Client: The target is a DUF427 domain-containing protein from Actinomycetota, possibly just one domain of it: MARHGHRVDVRPSSRKVRVELDGTMVAESDQPLVLSETGLPDRYYLPTEDVEAELIGPTDTKTRCPYKGEAAHWSVSVDGLIHEDVAWSYPDPLPDVEPIRGLVAFYDERVDVIVDGERQDRPETPWSQAGAGESAHGKRG

The starting design is a 67-residue minibinder: GLSVEEMIRAAREALERGDYREFQRILDELLERMLEEEENGEITEDEIYMIWDYLMALAWEEFERRR

Predicted structure:
Amino acid sequence: MARHGHRVDVRPSSRKVRVELDGTMVAESDQPLVLSETGLPDRYYLPTEDVEAELIGPTDTKTRCPYKGEAAHWSVSVDGLIHEDVAWSYPDPLPDVEPIRGLVAFYDERVDVIVDGERQDRPETPWSQAGAGESAHGKRG
Amino acid sequence: GLSVEEMIRAAREALERGDYREFQRILDELLERMLEEEENGEITEDEIYMIWDYLMALAWEEFERRR
Repeated sequence: MARHGHRVDVRPSSRKVRVELDGTMVAESDQPLVLSETGLPDRYYLPTEDVEAELIGPTDTKTRCPYKGEAAHWSVSVDGLIHEDVAWSYPDPLPDVEPIRGLVAFYDERVDVIVDGERQDRPETPWSQAGAGESAHGKRG
Repeated sequence: GLSVEEMIRAAREALERGDYREFQRILDELLERMLEEEENGEITEDEIYMIWDYLMALAWEEFERRR
């Protein structure tokens, strides 16, 4: 039985989105897509060419969503420090979210997102509440 | 391994403990298993959506309660 009211919407945004880790720019795009999903925070998906930092992966981490498909995960190297599994992409997304194919999203819980120059609050989600030493997921192997 | 029903119970128990890392691990395995069973005609696509949405809603409810 399909759940009524669960929506996934992907739309272009005219906003300029910048992603930083520890004050260092990781990505900056004026062509982001915004994915909105019932019960979840909005996520920005950026063209790969707008990611300035080195993406390392895909890692061994995969996640699955019946609405979007299977996400591959990426680590980011900033100033010699590897932030593990801070980004994901859908190389073969389900049809309703086709526009995000190959675009890169970052876990807002663990990176700094700046929209039109305004720093966004980090969302708190079940996935941001980690045990001691797990706060950035960047410490996972 | 565990059946789909047993995995659902294990996922709920992980949420009751606030163990979101284990919940995520079970959820990923559960979805993979359900997709295999759907390919084999053993469950329906609608059942997959229903179970997924239920567990995700439960995770958020438990998270908000503990916050």

How does it sit?

Consultant: Its second and third helices span two patches. Binder Leu31, Tyr49, Trp52 and Asp53 gather around target Arg64 to Tyr67, while binder Tyr20, Gln24, Met56, Trp60 and Phe63 cover target Glu124 to Gln129. All structures and binding effects here are predictions, not experimental findings. Each round builds on the best design so far, the reference.

Client: Do asparagines in place of Arg21 and Glu32, with leucine in place of Asp53, make this binder stickier?

Consultant: Arg21 forms a salt bridge with target Glu134, Glu32 grazes target Arg64, and Asp53 hydrogen-bonds to target Tyr67. The prediction is less sticky, with no reliable placement. Losing those polar links may be responsible, and the start remains the reference.

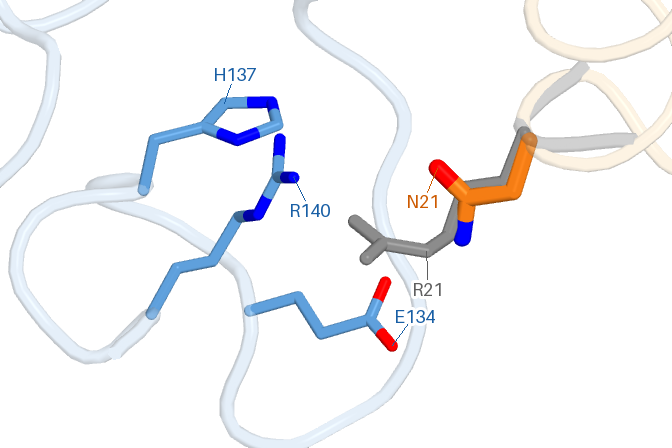
Asparagine (orange) in place of Arg21 (gray), overlaid on the earlier pose, with target Glu134, His137 and Arg140 in blue. Here and below, any dashes link polar atoms that lie close in one sampled model; the description keeps to bonds found in a majority of the models.

Client: With glutamate in place of Asp28 and asparagine in place of Asp46, do we lose affinity?

Consultant: Asp28 skims target Lys62 to Arg64, and Asp46 has no lasting contact. No, predicted affinity is kept. Glu28 meets target Thr63 and hydrogen-bonds to the Arg64 backbone, but binder Trp52 leaves target Tyr67, perhaps cancelling the gain. Neither edit is adopted.

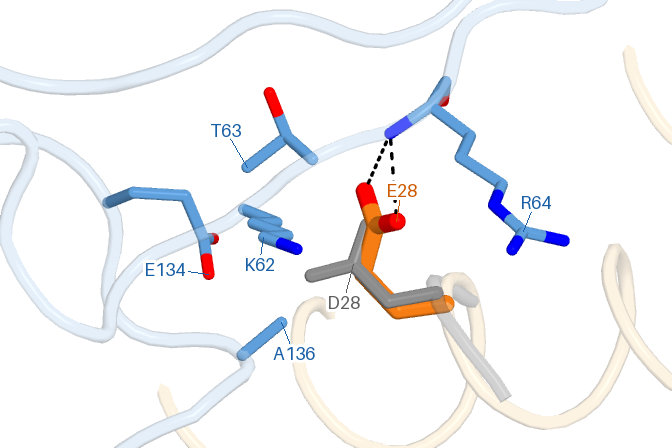
Glutamate in place of Asp28, with target Lys62, Thr63 and Arg64.

Client: Would isoleucine in place of Tyr49, aspartate in place of Trp52 and leucine in place of Asp53 be worth keeping?

Consultant: All three originals touch target Tyr67, and both rings cover target Pro66. No, modelled binding declines, and the binder's position becomes uncertain. Trading a broad ring for a charge probably suits this patch poorly, though no edit is isolated.

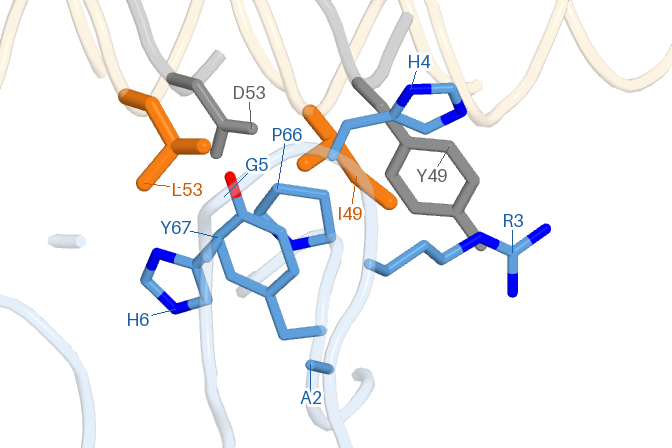
Leucine in place of Asp53 and isoleucine in place of Tyr49, with target Pro66 and Tyr67.

Client: Is it stickier with asparagine in place of Asp28, lysine in place of Tyr49 and valine in place of Ala59?

Consultant: Asp28 brushes target Lys62 to Arg64, Tyr49 rests on target Pro66 and Tyr67, and Ala59 scarcely reaches target Pro126. Yes, it is predicted to be stickier, and becomes the reference. Asn28 hydrogen-bonds to the target's Lys62 backbone, Lys49 retains the tyrosine's partners, and Val59 settles against Pro126. Any of them could contribute.

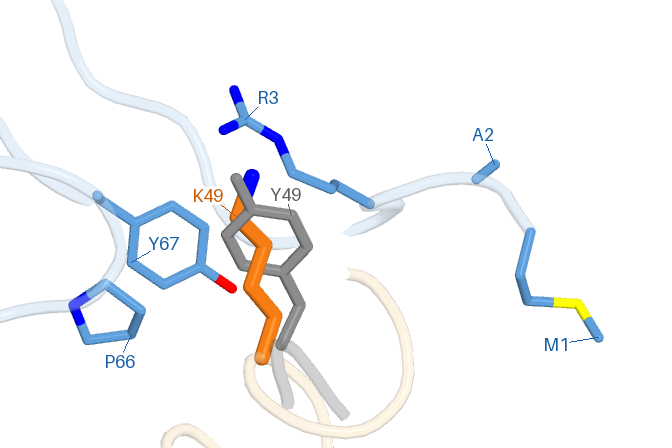
Lysine in place of Tyr49, with target Arg3, Pro66 and Tyr67.

Client: Do we lose affinity with tryptophan in place of Glu32 and threonine in place of Phe63?

Consultant: Glu32 lies against target Arg64, and Phe63 spans target Glu124 to Pro126. Yes, computed affinity falls. Both replacements make only glancing contact, the binder shifts, and its Trp60 loses target Gly39, Thr125 and Pro126. Threonine may be too small to stand in for the ring.

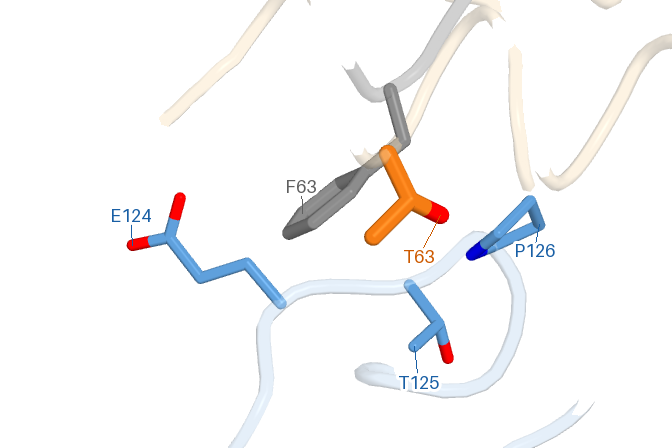
Threonine in place of Phe63, with the old binder overlaid on the new pose beside target Glu124 to Pro126.

Client: Should we keep threonine in place of Gln24, asparagine in place of Asp46, arginine in place of Lys49 and glutamine in place of Met56?

Consultant: In this reference, only Lys49 of the four has firm contacts, with target Pro66 and Tyr67. No, predicted binding declines. The pose moves, with Thr24 hydrogen-bonding to target Trp127 and Arg49 to the target's Pro66 backbone. These added contacts don't explain the loss.

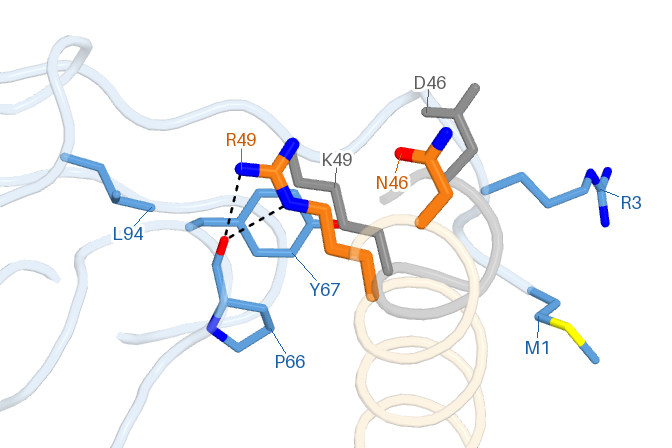
Arginine in place of Lys49 and asparagine in place of Asp46, with target Arg3, Pro66 and Tyr67.

Client: Does valine in place of Gln24, alone, make it stickier?

Consultant: Gln24 lightly touches target Thr63, Gly133 and Glu134. No, it is modelled as less sticky. Val24 meets target Pro126 and Trp127, but the binder shifts and its Trp60 loses target Gly39, Thr125 and Pro126. The local gain seems to cost a better fit elsewhere.

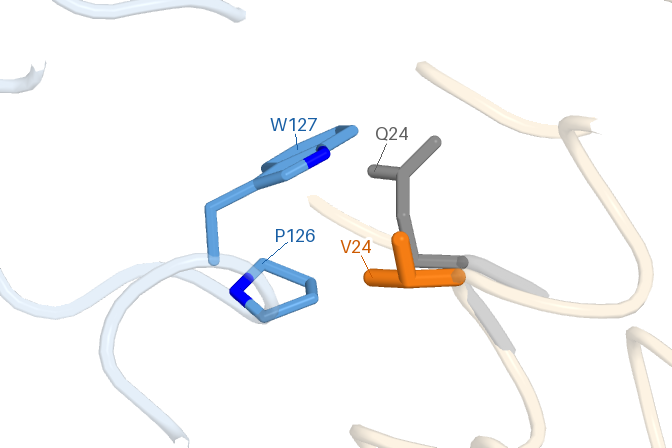
Valine in place of Gln24, with the old binder overlaid on the new pose beside target Pro126 and Trp127.

Client: Does affinity drop with tryptophan in place of Asn28, glutamine in place of Lys49, histidine in place of Trp52 and asparagine in place of Met56?

Consultant: Asn28 bonds to the target's Lys62 backbone, Lys49 and Trp52 share target Pro66 and Tyr67, and Met56 lacks a steady partner. Yes, predicted affinity falls sharply, and no dependable pose emerges. Shrinking Trp52, which also covers target Arg64 and Cys65, is one plausible cause.

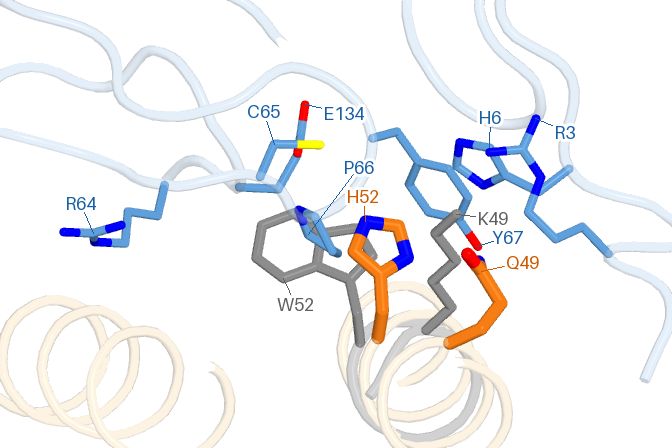
Histidine in place of Trp52 and glutamine in place of Lys49, overlaid on the earlier pose beside target Arg64 to Tyr67.

Client: Would histidines in place of Tyr20 and Trp60, plus aspartate in place of Leu31, be worth adopting?

Consultant: Tyr20 touches target Gln129, Leu31 meets target Arg64 and Pro66, and Trp60 links target Gly39 with Thr125 to Trp127. No, computed binding declines steeply, leaving the placement unresolved. Smaller, more polar side chains probably weaken packing on both patches at once.

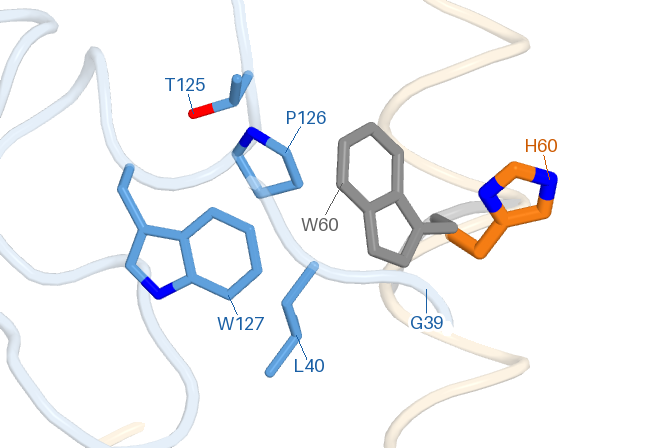
Histidine in place of Trp60, overlaid on the earlier pose beside target Gly39, Pro126 and Trp127.

Client: Does tyrosine in place of Leu35 make it stickier?

Consultant: Leu35 leans on target Arg64. Yes, the prediction is stickier, so this edit joins the reference. Tyr35 keeps the same partner, and its ring may offer arginine a broader surface, outweighing a lost hydrogen bond between binder Asp53 and target His6.

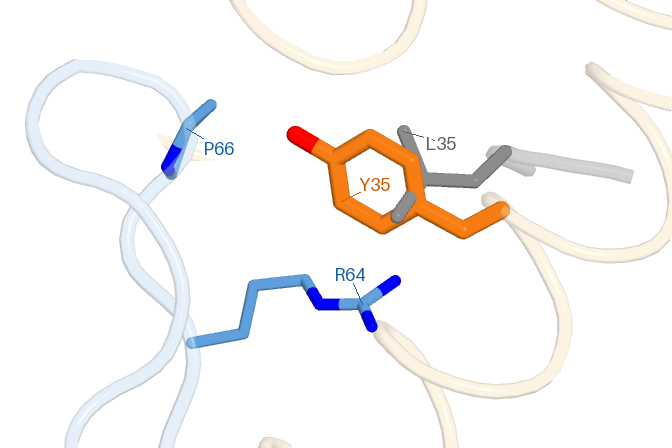
Tyrosine in place of Leu35, with target Arg64 and Pro66.

Client: Do we lose affinity with phenylalanine in place of Gln24, glutamate in place of Leu31, arginine in place of Tyr35 and methionine in place of Arg67?

Consultant: Gln24 now hydrogen-bonds to target Trp127, Tyr35 and more faintly Leu31 touch target Arg64, and Arg67 pairs with target Glu124. Yes, expected affinity falls a long way, with no trustworthy pose. Placing arginine beside arginine and removing a salt bridge could both hurt.

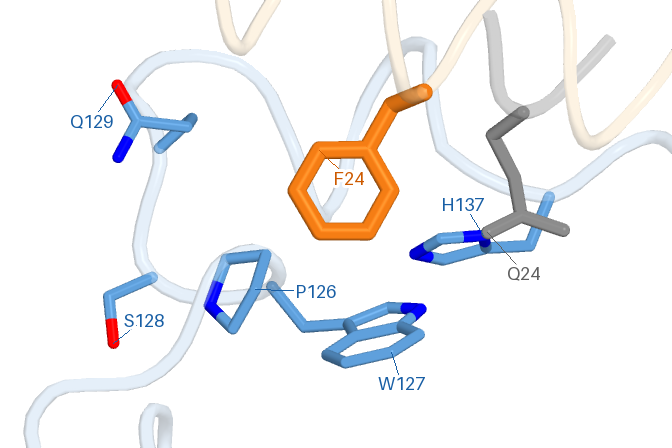
Phenylalanine in place of Gln24, with target Pro126, Trp127 and Gln129.

Client: Would methionine in place of Val59 and leucine in place of Trp60 be worth keeping?

Consultant: Val59 touches target Pro126, while Trp60 covers target Thr125 to Trp127 and bonds to the Gly39 backbone. Yes, predicted binding improves, and both carry forward. Met59 reaches target Pro126 and Trp127, Leu60 fits against target Gly39, Leu40 and Pro126, and binder Met56 gains Leu40 too. Shared nonpolar packing apparently makes up for the lost hydrogen bond.

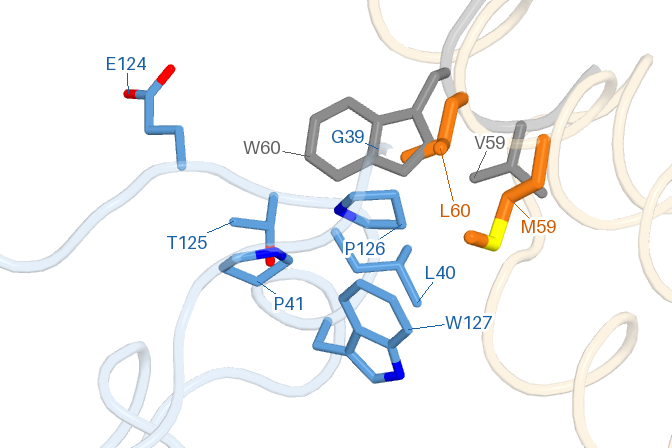
Leucine in place of Trp60 and methionine in place of Val59, with target Leu40, Pro126 and Trp127.

Client: Is it stickier with arginines in place of Glu29 and Glu64, and glutamate in place of Met50?

Consultant: None of these binder residues holds a steady contact. No, it is modelled as about equally sticky, so the reference stands. Only Glu50 even grazes the target, at His4, suggesting these positions are peripheral.

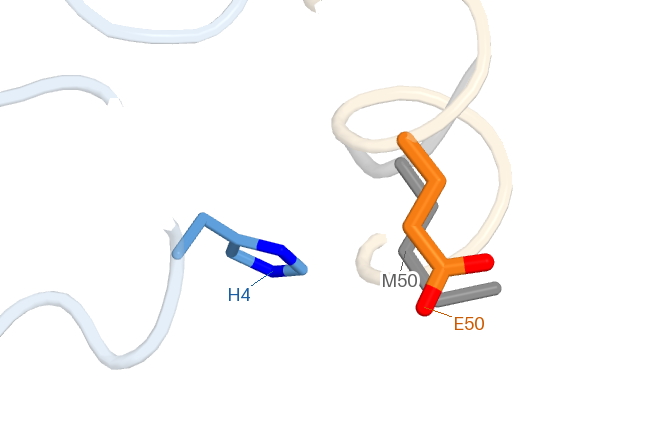
Glutamate in place of Met50, with target His4.

Client: If we put asparagine in place of Asp53, do we lose affinity?

Consultant: Asp53 sits against target Tyr67 and hydrogen-bonds to it. No, predicted affinity holds, and the reference is unchanged. Asn53 preserves both interactions, so the negative charge looks dispensable.

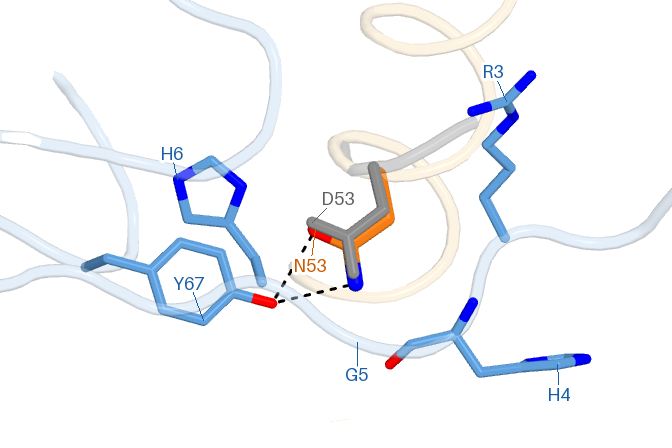
Asparagine in place of Asp53, with target His4, His6 and Tyr67.

Client: Should we adopt valine in place of Leu31, arginine in place of Lys49 and leucine in place of Phe63?

Consultant: Their target partners are, respectively, Arg64, Pro66 with Tyr67, and Glu124 to Pro126. No, modelled binding declines. The pose shifts, and although Arg49 bonds to the target's Pro66 backbone, Leu63 retains only Pro126. That reduced coverage may be part of the cost.

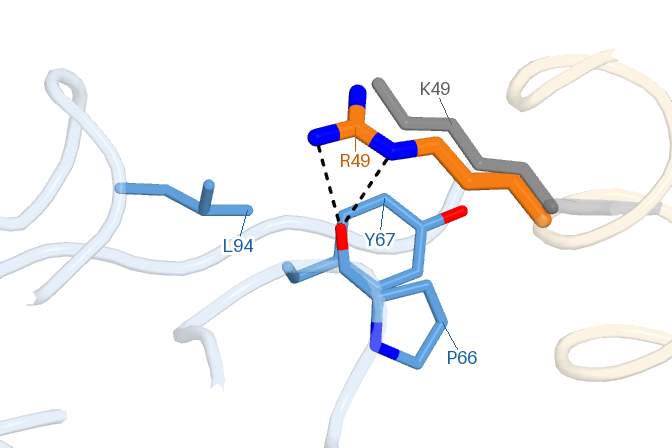
Arginine in place of Lys49, with target Pro66, Tyr67 and Leu94.

Client: Does leucine in place of Tyr35, with tyrosines in place of Lys49 and Trp52, make it stickier?

Consultant: Tyr35 contacts target Arg64, Lys49 target Pro66 and Tyr67, and Trp52 target His6 and Cys65 to Tyr67. No, the prediction is less sticky. Tyr49 adds target Arg3 and His4, but Tyr52 misses His6. Undoing the helpful edit at binder position 35 probably contributes.

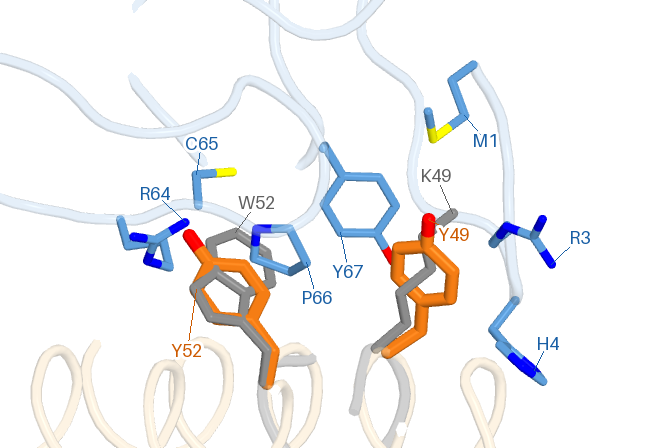
Tyrosines in place of Trp52 and Lys49, with target His4, Pro66 and Tyr67.

Client: Do we lose affinity with leucine in place of Gln24, tyrosine in place of Glu32, glutamate in place of Met50 and asparagine in place of Asp53?

Consultant: Gln24 touches target Thr63, Glu32 pairs with target Arg64 but sits near the like-charged Glu70, Met50 is unengaged, and Asp53 bonds to target Tyr67. No, we gain predicted affinity, and all four enter the reference. Leu24 rests on target Trp127, while Tyr32 lies against target Arg64 and hydrogen-bonds to Glu70, plausibly relieving repulsion. Asn53 adds a bond to the target's His4 backbone, and Glu50 stays free. Those last two edits changed little earlier, which hints at Leu24 or Tyr32 without separating them.

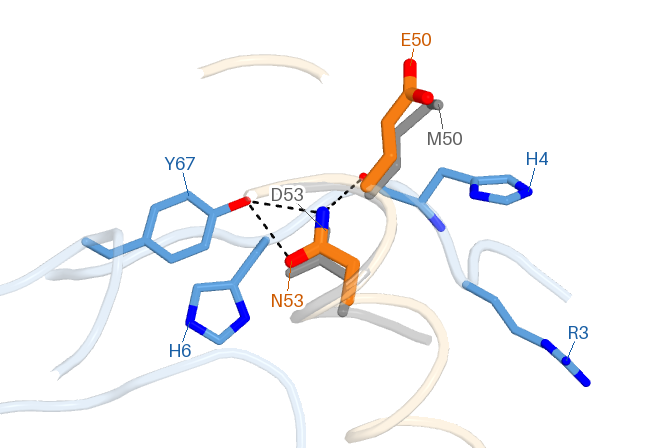
Asparagine in place of Asp53 and glutamate in place of Met50, with target His4, His6 and Tyr67.

Client: Would glutamines in place of Tyr35 and Leu58, phenylalanine in place of Lys49 and aspartate in place of Glu61 be worth keeping?

Consultant: Tyr35 covers target Arg64 and Pro66, Lys49 meets target Pro66 and Tyr67, and the others lack stable contacts. No, computed binding declines. Gln35 hydrogen-bonds to Arg64 but loses Pro66, while Phe49 adds target Arg3 and His4. Losing the tyrosine ring may outweigh those additions.

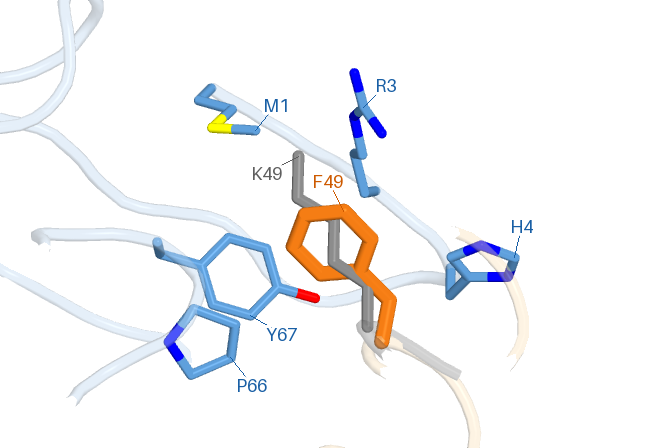
Phenylalanine in place of Lys49, with target Arg3, His4, Pro66 and Tyr67.

Client: Which design comes out best?

Consultant: The one carrying Leu24, Asn28, Tyr32, Tyr35, Lys49, Glu50, Asn53, Met59 and Leu60. Its interface is confidently modelled, and it is predicted to bind far better than the start: GLSVEEMIRAAREALERGDYREFLRILNELLYRMYEEEENGEITEDEIKEIWNYLMALMLEEFERRR

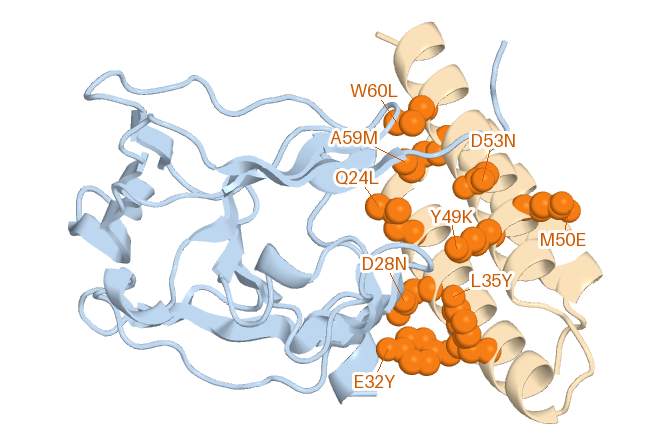
The final complex, with the target pale blue, the binder pale orange and side chains that differ from the start as orange spheres.

Client: What does this target want from a binder?

Consultant: The predictions favor covering both patches. Around target Arg64 to Glu70, they favor aromatic rings at binder positions 32, 35 and 52, with Tyr35 the only gain traced to a single edit. Alongside these, they favor nonpolar Leu31, Lys49 against target Pro66, and hydrogen-bonding side chains at binder positions 28 and 53.

Around target Leu40, Pro126 and Trp127, they favor nonpolar packing from binder Leu24, Met56, Met59 and Leu60, flanked by the rings of Tyr20 and Phe63. Fit seems to matter more than bulk or greasiness, since leucine can replace Trp60 when paired with Met59, yet valine at position 24 lowers predicted binding.

They disfavor designs that shrink binder Trp52 or Phe63, put an acid at position 31, or put leucine at position 53, though each of those warnings comes from edits made in combination.